# A nanobody against a helix and strand of a MarR regulator

An arginine near the start of a helix was the most distinctive feature of this site, a long, positively charged side chain among small alanines and threonines. It belonged to a MarR family winged helix-turn-helix transcriptional regulator from Rhodococcus, and the binder was a 118-residue nanobody. All structures and binding effects described here were computed, and none has been tested in an experiment.

Target sequence: MQLLDIHHRLGLEHRTLTRTIDSALRRHGLTHAKFEILDALVSATTAMAIVPLATKLQRHWTTTSSTVERLEAQGLVTRNKNPDNRRQSLVETTARGRAVYSAAQQSLLTLIESP

Starting nanobody: QVQLVESGGGLVQAGGSLRLSCAASRSTIRYYVIGWYRQAPGKQRELVADIDSNGRTGYADSVKGRFTIARDNAKNTAYLQMNSLKPEDTAVYYCNALNEYNVDEELWGQGTQVTVSS

Backbone model:
């Protein structure tokens, strides 16, 4: 009885937090998936190929590739040929992408500090 | 109101060089990401090079080793040095400035034509 009630309350809190995070990211033209990719690329010191990026995010490579295409269309990342393997594309942030990521990260921090 | 004014475009033979300038009026570029974009007829606008406020640069593969972006915050101006120009570089080049502290503040120049003849 108390365990089921605790589980229900955690579910409500999770959905509320998720909606709040999504709203803050949407203001910057981002989804949660787009933000995760930008975060991974900013945290990496080098450009990343799609499969390693997808593995880091625990997502399927086709989903990751689709999200990277959308980010590229926004001008937030670029895909360039790997000079050591021209069949492979490497993904890295643009200066615009880093600025948008920083603004989004600050919006999320503001939610934590001023609920 | 802040305005971006591009200059330095023109007609040049293949293998030649041009230097594009992007000057900001009535405001500093210190807090801005500066980007050069180009658009050829019938193609989508593409990022050519960018530079953030810390001087970190990025280049499209098609221009790496030939183009150099720079900024001079004291002169409120950014530059794109274009060497070893190819006919494929023919496009209208646009300067873009994005405020790093307010990414809703974005400015575009009107564009400058670069034509590379063979």

Residues are numbered sequentially along each chain, without an antibody numbering scheme. The arginine was the target's Arg96, and it met the nanobody's Asn96, Leu98 and Glu106, all in CDR3. Further along the target helix, Ala99 and Ala103 touched the binder's Val103. CDR2 faced the target's Ala95 and Arg98, while the framework reached Thr94, Asn80 and Lys81.

Each mutant carried one mutation in the nanobody and was compared with the reference, the best design up to that point.

## Target Arg96 and the start of its helix

Changing asparagine 96 to glutamine gave a predicted loss. The binder's asparagine had donated or accepted a hydrogen bond at the target's Arg96, whereas glutamine only grazed that residue. The two side chains end in the same amide, so the extra methylene probably carried it out of position.

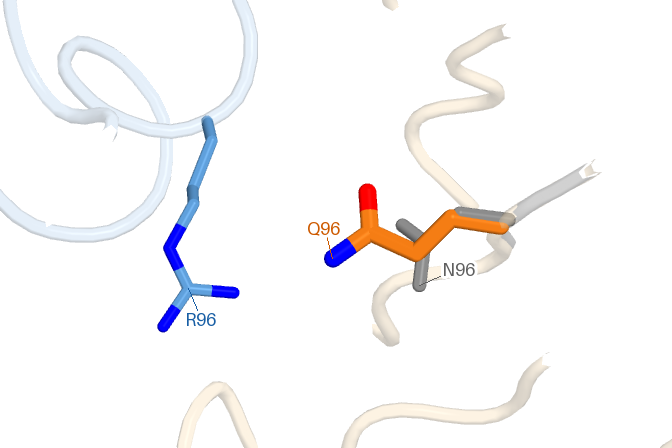
Binder asparagine 96 to glutamine beside target Arg96, with the old side chain in gray, the new one in orange and the target in blue. Each close-up shows one of several predicted models, with close polar atoms joined by dashes; the description keeps to bonds found in a majority of the models.

Aspartate 50 to glycine, in CDR2, was strongly disfavored by the calculation. Asp50 had rested against the target's Ala95 and hydrogen bonded to its backbone. With glycine, the nanobody could not be placed reliably on the target. Backbone NH groups in the first turn of a helix lack partners within the helix, and a carboxylate suits them well, so removing this one may have removed an anchor.

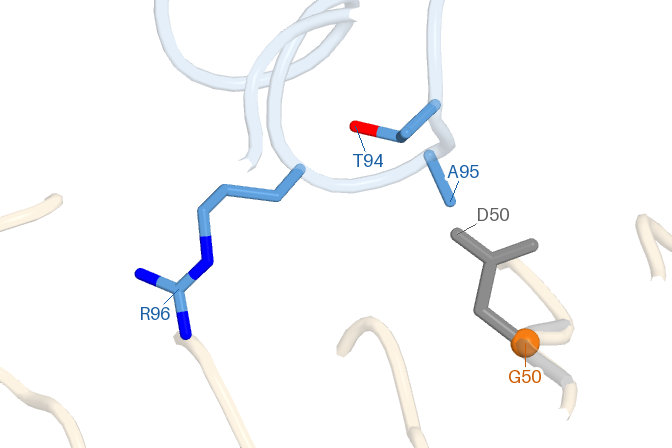
Binder aspartate 50 to glycine, superimposed on the reference pose, with target Thr94, Ala95 and Arg96.

The mutant with glutamate 106 to histidine ranked far lower. Glu106 had formed a salt bridge with the target's Arg96, and without it the model found no convincing arrangement of the two proteins. Histidine is mostly uncharged at neutral pH, and its ring was probably a poor substitute for a carboxylate facing a guanidinium group.

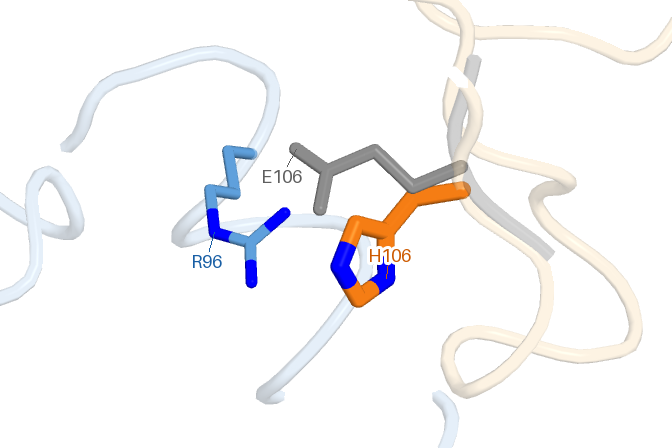
Binder glutamate 106 to histidine, next to target Arg96.

Glutamate 106 to valine brought a large predicted loss as well, and again the binding mode was uncertain. Valine is short and branched, and its side chain offers neither charge nor hydrogen bonding. It had no way to replace the salt bridge to the target's Arg96.

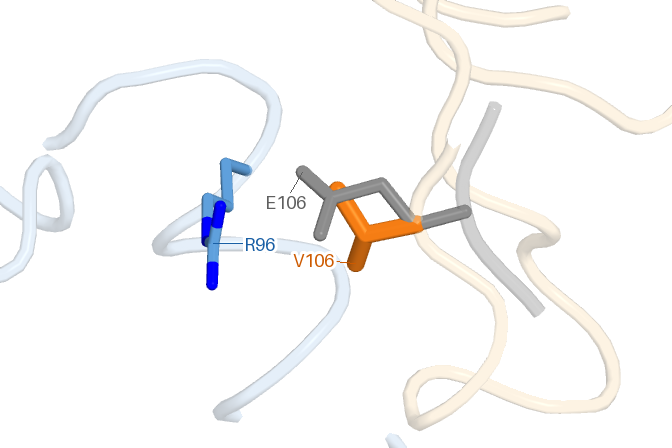
Binder glutamate 106 to valine, shown with target Arg96.

The calculation heavily disfavored asparagine 96 to glutamate. An acid might seem a natural partner for the target's Arg96, but the asparagine's hydrogen bond gave way to a complex with no dependable geometry. Glutamate shares the extra length of glutamine, and it may also have put a negative charge too near the binder's Glu106. Both substitutions suggested that this position suited a short, neutral amide, and the starting design remained the reference.

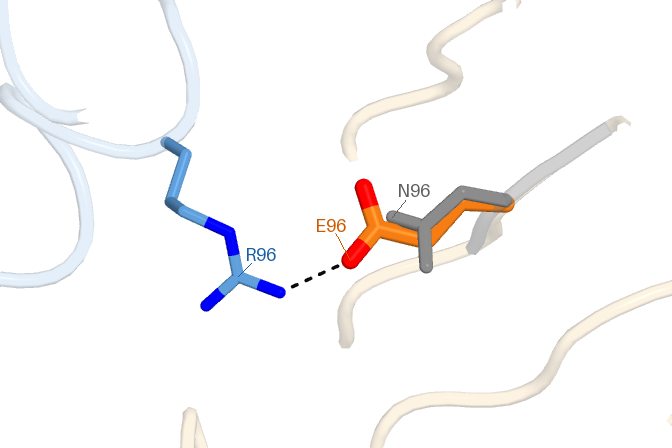
Binder asparagine 96 to glutamate, with target Arg96 alongside.

## The helix face and its flanking arginines

Valine 103 to leucine produced a predicted gain. The binder's valine had lain against the target's Ala99 and Ala103, and leucine kept those contacts while also reaching Val100. These small nonpolar residues formed a patch on one face of the helix, which the longer side chain seemed to cover more fully. Leu103 was carried forward in the new reference.

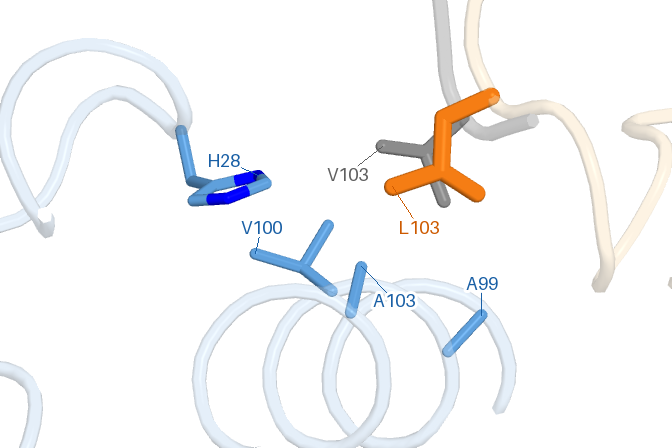
Binder valine 103 to leucine among target His28, Ala99, Val100 and Ala103.

Arginine 56 to aspartate, in CDR2, ranked lower. The binder's Arg56 had leaned on the target's Arg98 despite their like charges, while aspartate made only glancing contact with Arg98 and Ala95. Elsewhere, the binder's Asp50 gained contact with Thr94 and a hydrogen bond to the Arg96 backbone, and its Lys64 formed a salt bridge with the target's Glu92. These additions did not make up the difference. The packing of the long arginine may have been worth more than the repulsion cost, especially with the binder's Asp52 already paired with Arg98.

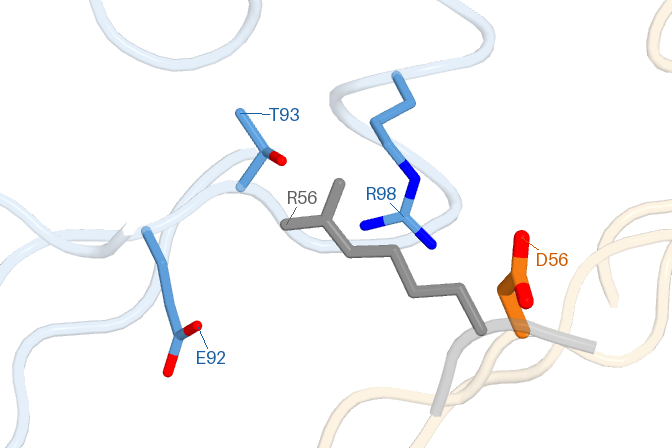
Binder arginine 56 to aspartate, with target Glu92, Thr93 and Arg98.

Glutamate 106 to glutamine registered a predicted loss. The salt bridge to the target's Arg96 became a neutral hydrogen bond. Because glutamine is nearly the same size and shape as glutamate, this was a fairly clean test of charge. A hydrogen bond appeared sufficient to preserve the binding mode, which histidine and valine had not done, but the charged pair was preferred.

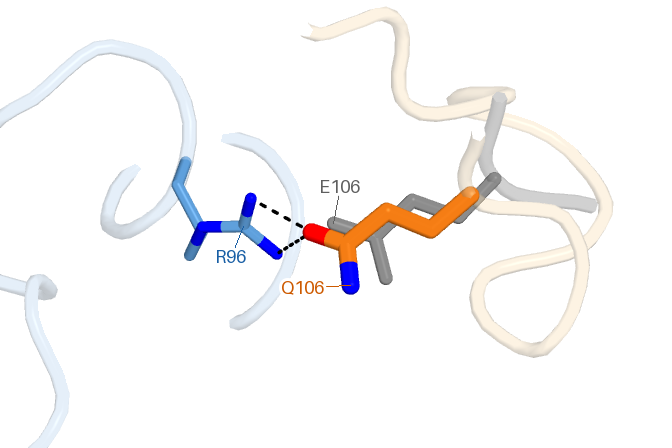
Binder glutamate 106 to glutamine, facing target Arg96.

Leucine 98 to glutamate was disfavored by a wide margin. The binder's leucine had nestled against the target's Arg96, and the mutant gave no trustworthy model of the complex. An arginine has a hydrocarbon stem and flat faces that can pack against nonpolar groups. Leucine probably served that side of its chemistry, which another acid could not do.

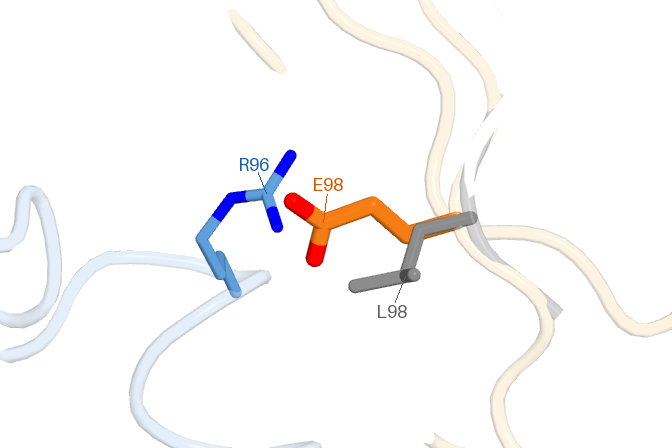
Binder leucine 98 to glutamate, overlaid on the reference pose beside target Arg96.

With glutamate 106 to aspartate, the design ranked higher. Both acids formed the salt bridge with the target's Arg96, and the only other change was that the binder's Leu103 lost contact with Ala99 in this model. The contacts therefore did not explain the gain, although a shorter side chain may give up less freedom when it pairs. Asp106 joined Leu103 in the reference.

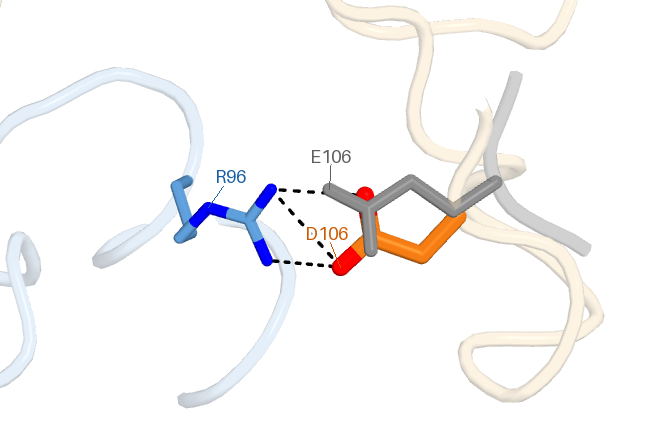
Binder glutamate 106 to aspartate, opposite target Arg96.

## The turn from strand to helix

The calculation favored glycine 58 to serine. Glycine at this CDR2 position had made no consistent contact with the target. Serine hydrogen bonded to the backbone of Thr93, at the end of a strand, and sat against Thr94 in the short link to the helix.

Other parts of the binder also engaged more closely. Asp50 gained contact with the target's Thr94 and a hydrogen bond to the Arg96 backbone, and the backbone of Asp61 hydrogen bonded to the target's Asn80. The small hydroxyl side chain seemed to fill a gap and help seat its neighbors. This mutant, carrying Ser58, Leu103 and Asp106, became the reference.

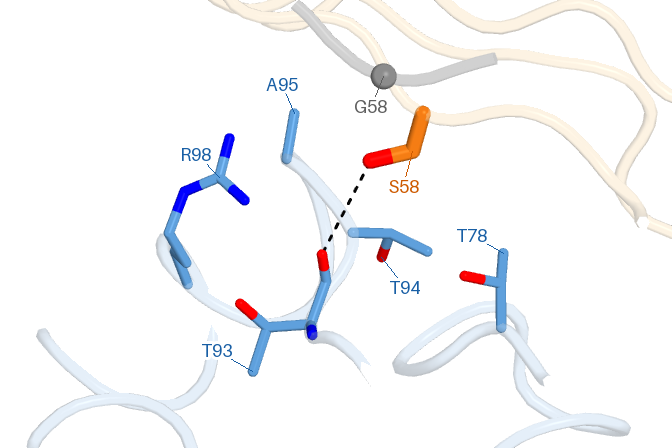
Binder glycine 58 to serine, with target Thr78, Thr93, Thr94, Ala95 and Arg98.

A large predicted loss followed from aspartate 50 to phenylalanine. In the reference, Asp50 was tucked against the target's Thr94 and Ala95 and hydrogen bonded to the backbone of Ala95 and Arg96. With phenylalanine, the model could not settle on a placement. The ring cannot make those hydrogen bonds and was probably too bulky for the space. Taken with glycine, it pointed to a need for a compact polar group here.

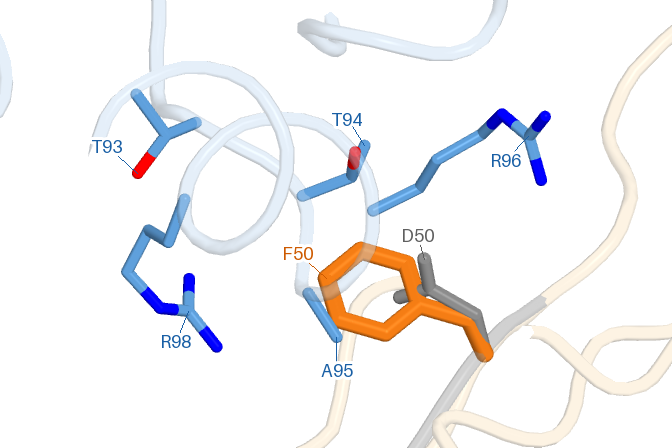
Binder aspartate 50 to phenylalanine, superimposed on the reference pose, with target Thr93, Thr94, Ala95, Arg96 and Arg98.

## CDR3 along the helix

Leucine 98 to lysine fell far below the reference in the ranking. The leucine's packing against the target's Arg96 was replaced by no interface that could be trusted. Lysine would bring a positive charge near the arginine, but glutamate had also fared badly here. The likelier common cause was the loss of a branched, nonpolar side chain.

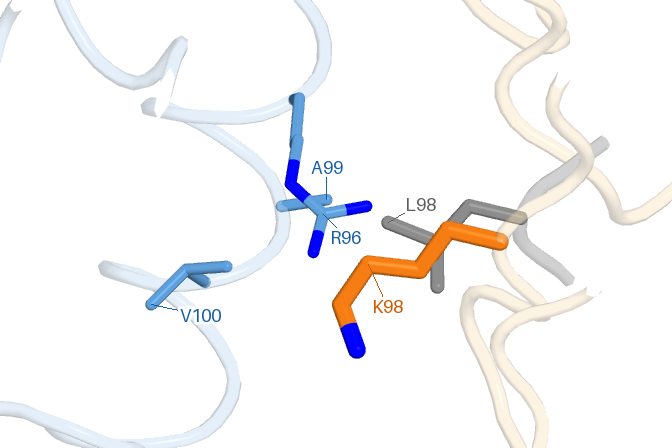
Binder leucine 98 to lysine, near target Arg96, Ala99 and Val100.

Leucine 103 to glutamine led to a steep predicted loss. In the current reference, leucine covered the target's Ala99, Val100 and Ala103. In the mutant the nanobody shifted, and glutamine merely brushed the target's Asp22 and Thr31. The binder's Asp50 also lost contact with Thr94, and Ser58 lost its hydrogen bond to Thr93. A polar amide apparently could not hold the hydrophobic patch, and the disturbance extended to CDR2.

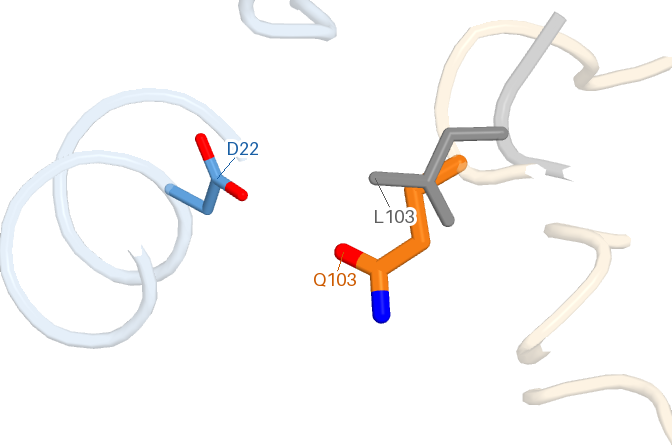
Binder leucine 103 to glutamine, with the earlier binder superimposed on the new pose and target Asp22 shown.

Leucine 98 to proline was also strongly disfavored by the calculation, and the position of the nanobody was left in doubt. Proline is nonpolar, but its ring folds back onto the backbone and probably could not reach the target's Arg96 as leucine had. It may also have distorted the start of CDR3. All the replacements at this position were consistent with a need for both reach and hydrophobicity.

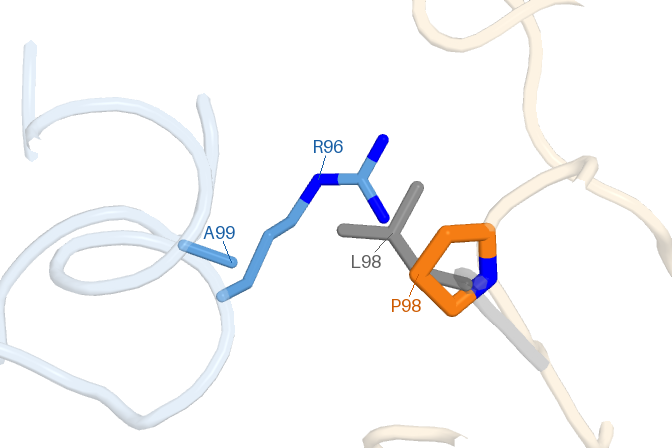
Binder leucine 98 to proline, overlaid on the reference pose with target Arg96 and Ala99.

## CDR2 beside the strand

The mutant with serine 58 to arginine ranked much lower. Serine had hydrogen bonded to the target's Thr93 backbone and touched Thr94, whereas arginine lay against Glu92 without forming a salt bridge. The contacts that had arrived with serine also disappeared: those of the binder's Asp50 with Thr94 and the Arg96 backbone, and the backbone hydrogen bond from Asp61 to Asn80. Arginine was probably too large to let this edge of the interface close.

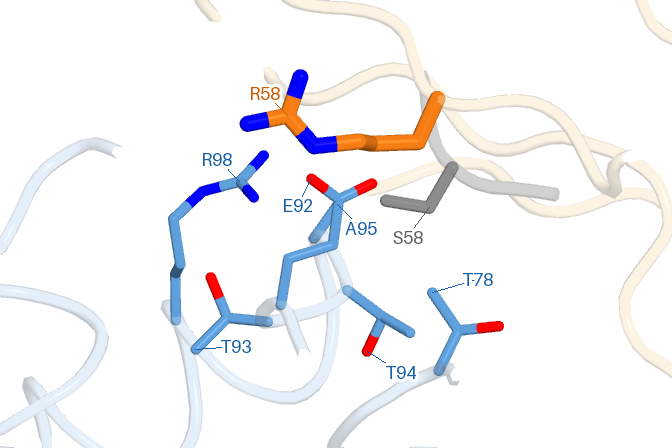
Binder serine 58 to arginine, with target Thr78, Glu92, Thr93, Thr94, Ala95 and Arg98.

## The complex as a whole

The best design overall combined valine 103 to leucine, glutamate 106 to aspartate and glycine 58 to serine. It ranked far higher than the starting nanobody, and its interface was predicted with confidence.

Final nanobody: QVQLVESGGGLVQAGGSLRLSCAASRSTIRYYVIGWYRQAPGKQRELVADIDSNGRTSYADSVKGRFTIARDNAKNTAYLQMNSLKPEDTAVYYCNALNEYNLDEDLWGQGTQVTVSS

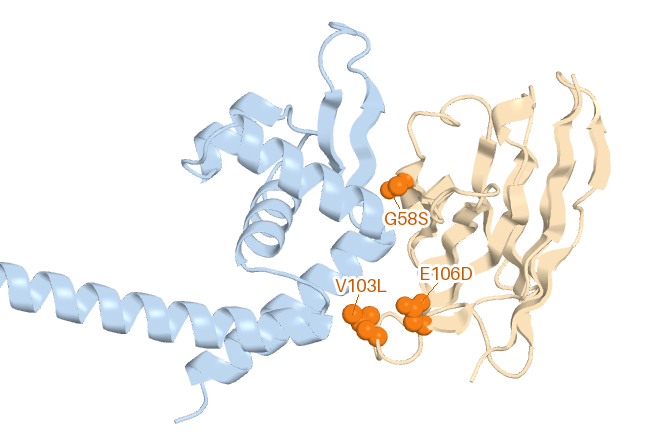
The final complex, with the target in pale blue, the binder in pale orange and the side chains that differ from the start as orange spheres.

## What this target wants from a binder

The predictions favored meeting the target's Arg96 with several kinds of chemistry at once: an acid at binder position 106, preferably aspartate, a short amide at 96 and a leucine at 98. Further along the helix, they favored leucine at binder position 103 over the target's Ala99, Val100 and Ala103.

Where the strand led into the helix, they favored small polar side chains that could bond to the target's backbone, namely aspartate at binder position 50 and serine at 58. Beside the target's Arg98, the binder's Arg56 was preferred to aspartate. The binder's Val33, Leu47, Asp52 and Asp61 also contributed contacts, but were never varied.

The calculations argued against removing the charge at binder position 106, lengthening 96, putting charge or proline at 98, making 103 polar, stripping the side chain from 50 and adding bulk at 50 or 58. They also argued against adding acids simply because the site carried arginines, since every acid introduced at a new position ranked lower.